Student: How does a small helical binder grip a surface where greasy side chains lie among charged ones? That is the problem on the strands of the bacterial pilus assembly protein PilZ.

The target sequence is: MAEKRNINRYRKRLQLRFGENGPAHMAFTEDISESGLFIRTSRVYPPNTNLEIELLSIEDDELVNMKGVVMWAKAVPSALLRTAKKSGMGVKITNITSGEECYNKLLD

The starting minibinder is: QYSLEYYKKELSSDIFEFVLQNAEIVKEKEGEDNYEEIKKKYIKKGKKRAKRYVKDDKYELVEKLFKKLLN

Backbone model:
Amino acid sequence: MAEKRNINRYRKRLQLRFGENGPAHMAFTEDISESGLFIRTSRVYPPNTNLEIELLSIEDDELVNMKGVVMWAKAVPSALLRTAKKSGMGVKITNITSGEECYNKLLD
Amino acid sequence: QYSLEYYKKELSSDIFEFVLQNAEIVKEKEGEDNYEEIKKKYIKKGKKRAKRYVKDDKYELVEKLFKKLLN
């Protein structure tokens, strides 16, 4: 309903791989939530692209495999050393194919 | 002594950005009581992951880039 204001976002900088045809490219998340991820990368895909994602929990040494769709992408042609405020993609999680329990633990 | 542009060219954009973000995360942990433990863990795992996706002759560049960024 109008409960979207209660979605918690957690600043978790997690290693992942992502791609259209398999998780080929490496990056980190900026934050995660119950429904999505922000992937910090200069390799952005356009909105509505389906992605395969392999997220690594360093603490549990476990992989979370998921599928998502790009909701927005931002490409910034700025200096490489200052990418913190930069390029990336907001990705909506459409399915967690393995490791859902591990992912739920990261939402804190 | 290599420039950051050289590293980006030789390691690919994906690997270069990964190492930059790895180093950024380590630096964000400066001041925490267990910083040295965190630093060692992130650097070790980051190097291992980055080396998995580059040719053997690039391993030294990965090492040098981590050292350059974390001085």
């Amino acid at each position: 309903m109008a409960e979207k204001r209660n979605i918690n976002r957690y600043r978790k900088r997690l290693q992942l791989r992502f791609g259209e045809n398999g998780p080929a490219h490496m990056a980190f998340t900026e934050d995660i939530s119950e429904s999505g991820l922000f992937i910090r990368t200069s390799r952005v895909y356009p909105p509505n692209t389906n992605l395969e994602i392999e997220l690594l929990s360093i603490e549990d040494d476990e992989l979370v495999n998921m599928k998502g769709v790009v909701m927005w992408a931002k490409a910034v042609p700025s200096a490489l050393l200052r990418t913190a405020k930069k390029s990336g993609m907001g990705v909506k999680i459409t399915n967690i194919t393995s490791g859902e329990e591990c992912y739920n633990k990261l939402l804190d | 002594q290599y420039s950051l542009e050289y590293y980006k060219k030789e390691l690919s954009s994906d690997i270069f950005e990964f190492v930059l973000q790895n180093a950024e995360i380590v630096k964000e942990k400066e001041g925490e009581d267990n910083y040295e433990e965190i630093k060692k863990k992130y650097i070790k795992k980051g190097k291992k992951r980055a080396k998995r996706y580059v040719k053997d002759d690039k391993y030294e560049l990965v090492e040098k880039l981590f050292k350059k960024l974390l001085n």

Tutor: It has to cover the nonpolar groups without stranding the charges. At the start, binder helix 2 lies across target M26 and F28, near the target arginines R13, R40 and R43, while helix 3 reaches target R17 and I58. All complexes here are computed models, so the binding outcomes are predictions too, not measurements.

Student: Does the mutation F66Y leave binding intact?

Tutor: Yes, and it is predicted to improve it. Position 66, in binder helix 4, makes no lasting target contact as either phenylalanine or tyrosine. Elsewhere, binder F18 gains contact with target A27, and binder R49 with target R17, but how an added hydroxyl would cause that is unclear. The F66Y variant becomes the working design.

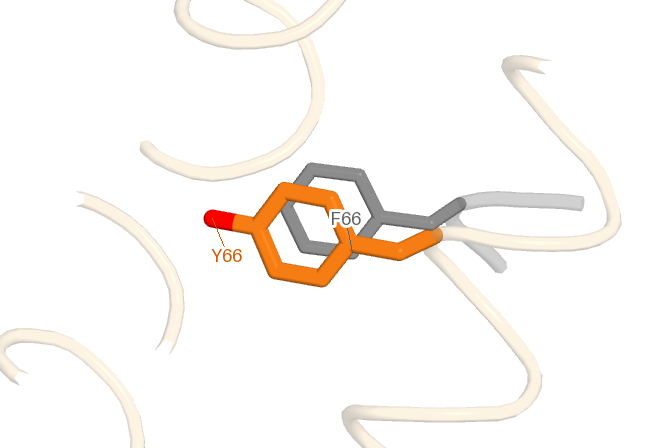
F66Y is shown with the old side chain gray and the new one orange; target residues, blue in close-ups, are too distant to appear. Here and below, any dashes link polar atoms that lie close in one sampled model; the text goes by what most predictions agree on, which may be fewer bonds.

Student: Is complex formation favoured or disfavoured by E24K?

Tutor: Strongly disfavoured, in the prediction. Binder E24, on helix 2, forms salt bridges with target R13 and R40, and with lysine no reliable bound arrangement emerges. A positive charge facing those arginines probably turns attraction into repulsion.

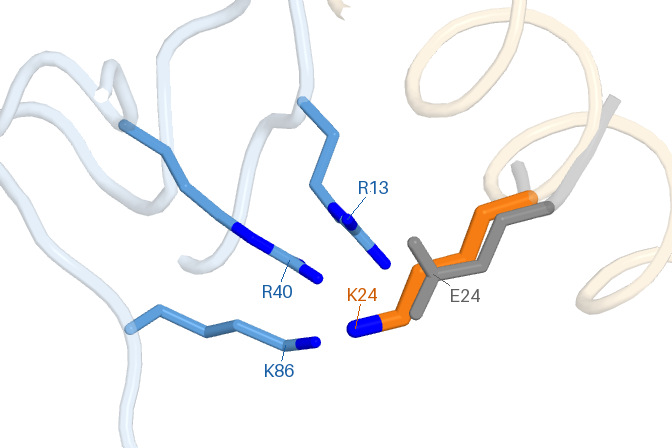
Binder E24K is shown with target R13, R40 and K86.

Student: Would the binder bind better or worse after E28G?

Tutor: Much worse, the model suggests. Binder E28, a turn further along helix 2, pairs with target R13, whereas the glycine design cannot be placed with confidence. Glycine removes the charge and tends to loosen helices, and either could matter.

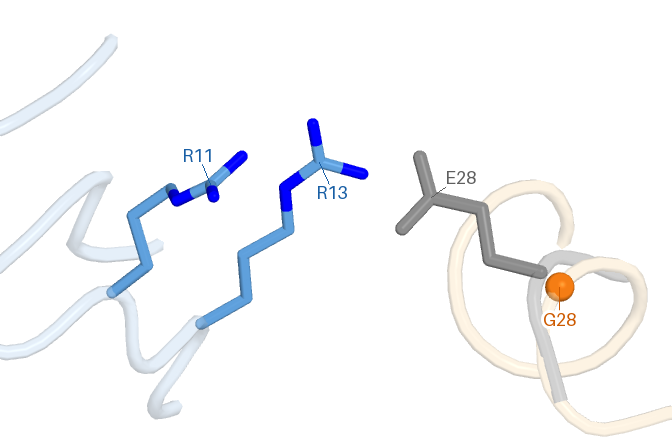
Binder E28G is shown with target R11 and R13.

Student: Suppose I claim that R49Q makes a better binder than the working design. Agree or disagree?

Tutor: Disagree; it is predicted to bind far worse. Binder R49, on helix 3, forms a salt bridge with target E54 and rests against target M26 and R17, despite sharing the latter's charge. Glutamine yields no dependable complex, so removing that repulsion is apparently not enough by itself.

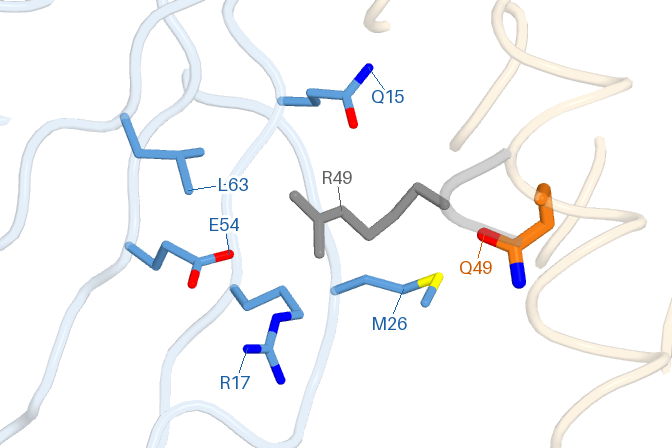
Binder R49Q is shown with target Q15, R17, M26 and E54.

Student: Is the R49S variant a poorer binder than the working design?

Tutor: No, it is predicted to be better. Serine gives up the arginine's contacts and hydrogen-bonds to target Q15. Glutamine also removes the charge, so the difference may be that a short polar group fits where a longer one cannot. R49S joins F66Y in the working design.

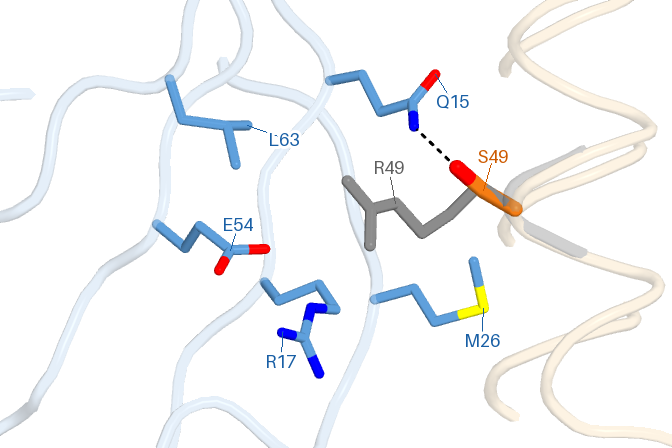
Binder R49S is shown with target Q15, R17, M26 and E54.

Student: How would A50F change engagement with the target?

Tutor: It weakens the modelled engagement. Binder A50, on helix 3, only grazes target M26, and phenylalanine presses against it. However, binder F18 loses target A27, and binder E24 and E28 lose salt bridges to target R13 and R11, respectively. The bulky ring may nudge helix 2 out of place.

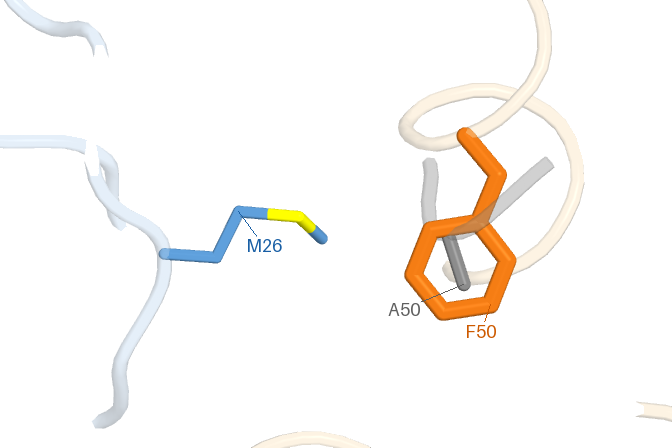
Binder A50F is shown with target M26.

Student: Does N22R leave binding intact?

Tutor: No, it impairs predicted binding. Binder N22, on helix 2, lies against target F28. Arginine keeps that contact and adds a hydrogen bond to target Q15, but the same contacts disappear as with A50F. Accommodating the long side chain seems to cost more than the new bond returns.

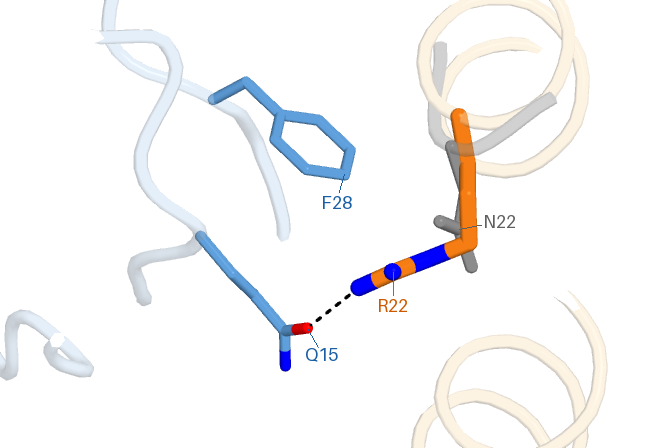
Binder N22R is shown with target Q15 and F28.

Student: Does Y53T favour or disfavour complex formation?

Tutor: It is predicted to favour it greatly. Binder Y53, on helix 3, leans on target R17 and hydrogen-bonds to it; threonine keeps a hydrogen bond without the ring. The backbones of binder K45 and S49 now bond to target Q15 and R17, respectively, and binder A50 settles against target M26. Binder E28 loses target R11 and binder S49 loses target Q15, but the smaller residue plausibly lets helix 3 sit closer. The working design is now F66Y+R49S+Y53T.

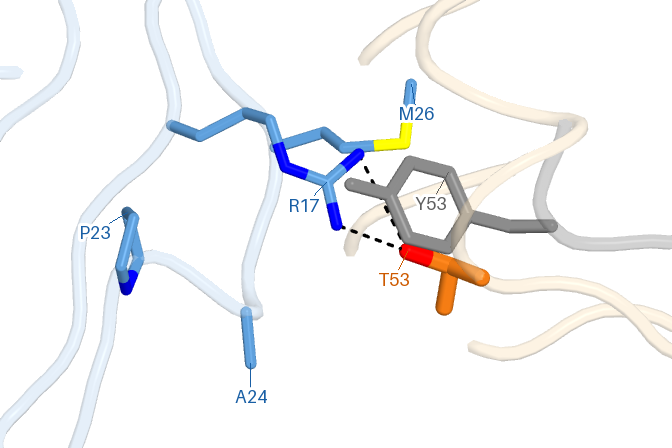
Binder Y53T is shown with target R17, P23, A24 and M26.

Student: Would binding be better or worse after F18Y?

Tutor: Far worse, by prediction. Binder F18, on helix 2, nestles among target Q15, M26, A27 and F28. Tyrosine retains them all and adds a hydrogen bond to that glutamine, so the contacts don't explain the drop. Perhaps stripping water from the hydroxyl costs too much.

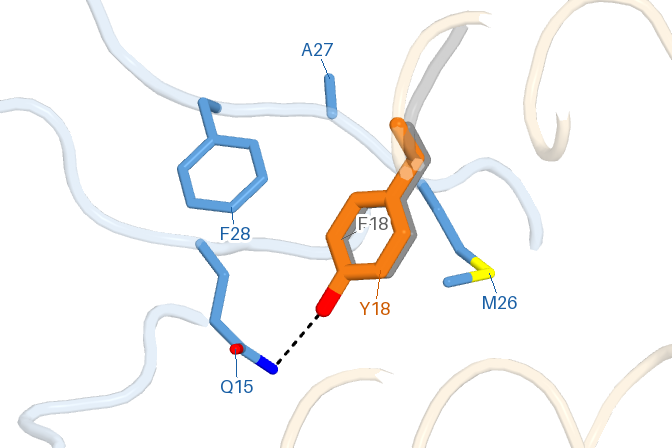
Binder F18Y is shown with target Q15, M26, A27 and F28.

Student: Say I claim that I15N improves on the working design. Do you agree?

Tutor: I disagree; computed binding is much worse. Binder I15, on helix 2, just brushes target M26. Asparagine makes fuller contact, yet hydrogen bonds vanish from binder K45 to target Q15 and from binder S49 and T53 to target R17. A polar amide may be a poor substitute in the nonpolar packing here.

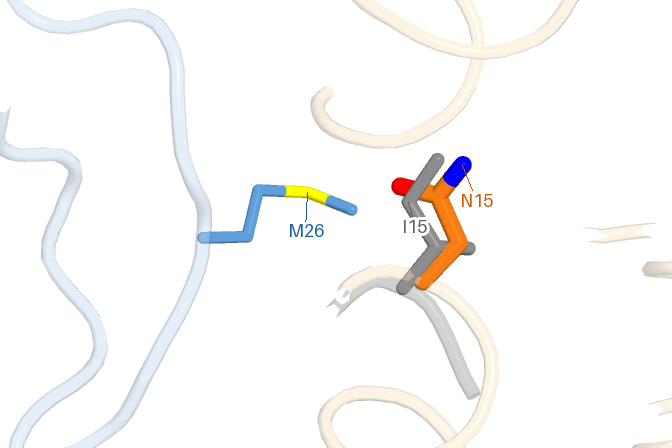
Binder I15N is shown with target M26.

Student: Is the I25M design a poorer binder?

Tutor: Yes, it is expected to be poorer. On binder helix 2, isoleucine and methionine both touch target R13 and F28. Binder T53 gains target M26, but binder E24 loses its salt bridge to target R40, and binder S49 its hydrogen bonds to target R17. Flexible methionine may position the binder less precisely than branched isoleucine.

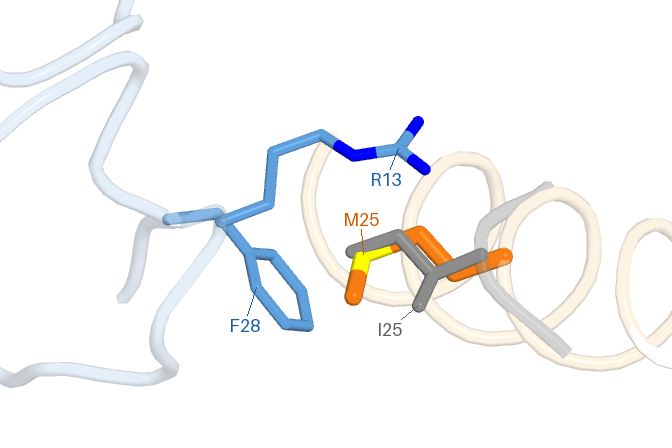
Binder I25M is shown with target R13 and F28.

Student: What would F18L do to engagement?

Tutor: It sharply weakens predicted engagement. Phenylalanine spans the patch around target M26 and F28, while the leucine design finds no convincing placement. Being greasy seems insufficient without the broad, flat ring.

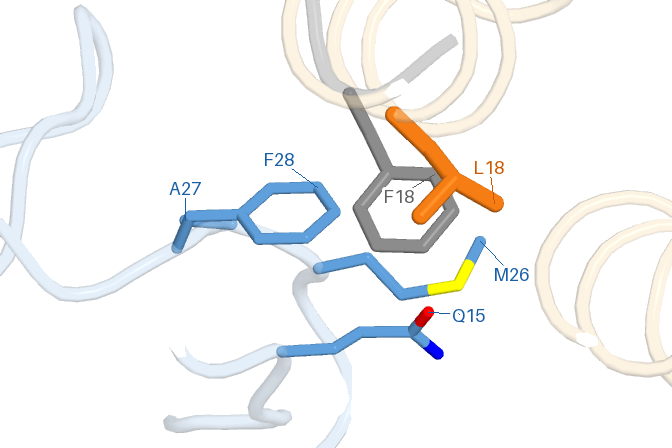
Binder F18L is shown with target Q15, M26, A27 and F28.

Student: Is binding intact after I25F?

Tutor: No, it is badly impaired in the model. The ring keeps isoleucine's contact with target R13 but loses target F28. Although binder T53 gains target M26, binder A50 loses it, and binder K41 and K45 lose hydrogen bonds to target I58 and Q15, respectively. Together with I25M, this suggests that a compact shape matters here.

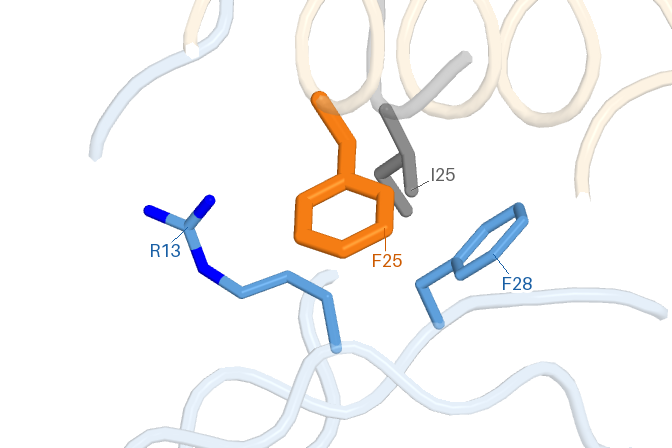
Binder I25F is shown with target R13 and F28.

Student: Is the complex favoured or disfavoured by F18T?

Tutor: Heavily disfavoured, as computed. Without the ring against target M26 and F28, no trustworthy binding mode appears. Small, polar threonine probably leaves that patch poorly covered.

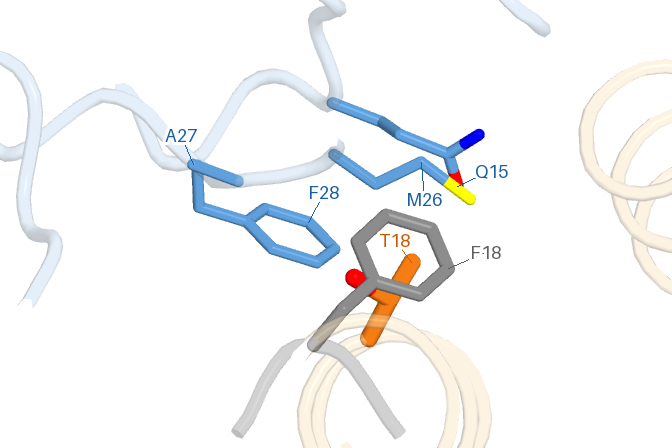
Binder F18T is shown with target Q15, M26, A27 and F28.

Student: Would the D14N design bind better or worse?

Tutor: Neither; it is predicted to be similar. Binder D14, on helix 2, touches target H25 and forms a salt bridge with target R43. Asparagine keeps the former and trades the latter for a hydrogen bond to the backbone of target M26. Binder Y42 gains target R13 and F28, while binder A50 loses target M26. These exchanges seem to cancel, and the working design keeps D14.

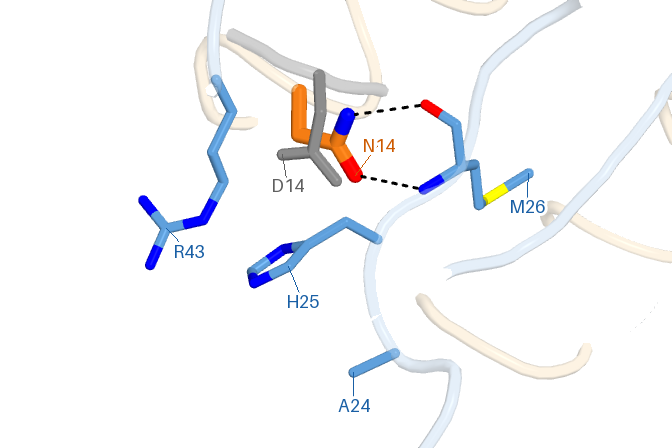
Binder D14N is shown with target A24, H25, M26 and R43.

Student: Agree or disagree: L4F makes a better binder than the working design?

Tutor: Disagree; predicted binding is about equal. Binder L4, on helix 1, has no persistent target contact, whereas phenylalanine reaches target L81. That contact may be too peripheral to help, and the mutation is not kept.

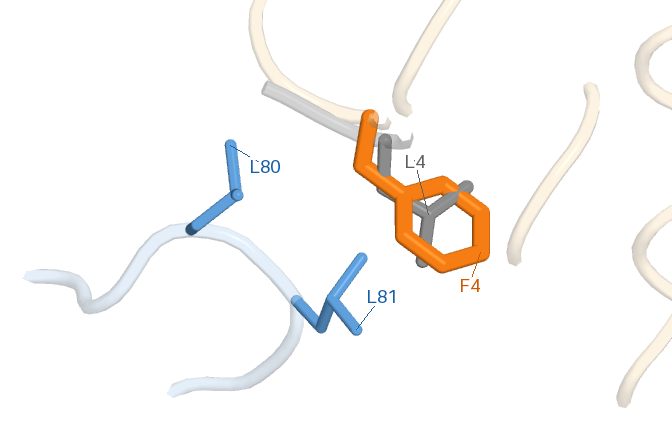
Binder L4F is shown with target L80 and L81.

Student: Is the K8L variant a poorer binder?

Tutor: Yes, much poorer in the prediction. Binder K8, on helix 1, rests on target L80. Leucine holds no steady contact, and the binder sits differently on the target. Lysine's long stem and water-friendly tip may suit this edge, though the shift makes the cause uncertain.

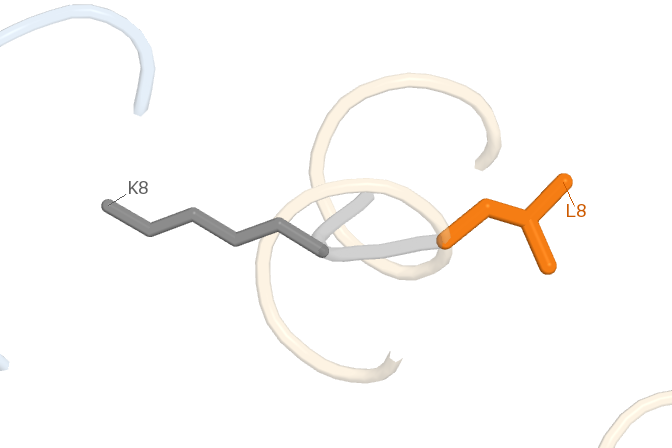
Binder K8L is shown with no target residue near enough to draw.

Student: Which design comes out best overall?

Tutor: F66Y+R49S+Y53T, which is predicted to bind far better than the start and has a confidently modelled interface.

Its sequence is: QYSLEYYKKELSSDIFEFVLQNAEIVKEKEGEDNYEEIKKKYIKKGKKSAKRTVKDDKYELVEKLYKKLLN

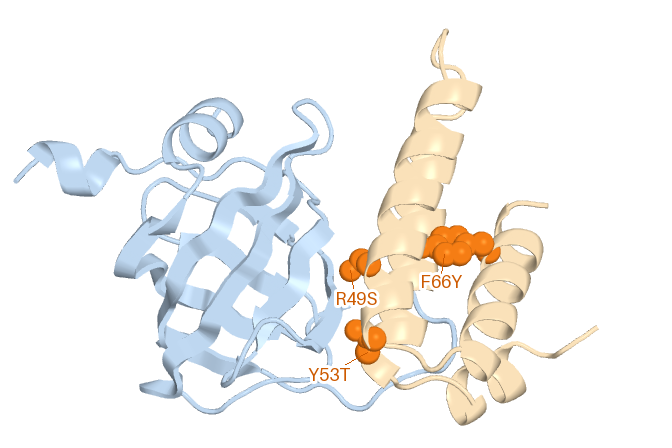
The final complex shows the target in pale blue and the binder in pale orange, with the F66Y+R49S+Y53T side chains as orange spheres.

Student: So what does this target want from a binder?

Tutor: The predictions favour a closely fitted nonpolar centre with polar partners around it. On binder helix 2, that means phenylalanine at 18 over target M26 and F28, isoleucine at 25 against target R13 and F28, and glutamates at 24 and 28 facing target R40 and R13. Binder E17 bonds to target S42, and binder K41, Y42 and K45 gather around target I58, though no mutation tests these.

On binder helix 3, the predictions favour small hydroxyl side chains, serine at 49 and threonine at 53, hydrogen-bonding to target R17. They also favour keeping binder K8 and I15, and tyrosine at 66 for unclear reasons, while D14N and L4F are tolerated. They argue against removing the acids at 24 and 28, reshaping 18 or 25, and adding bulk at 22 or 50, where a new local contact comes with losses elsewhere.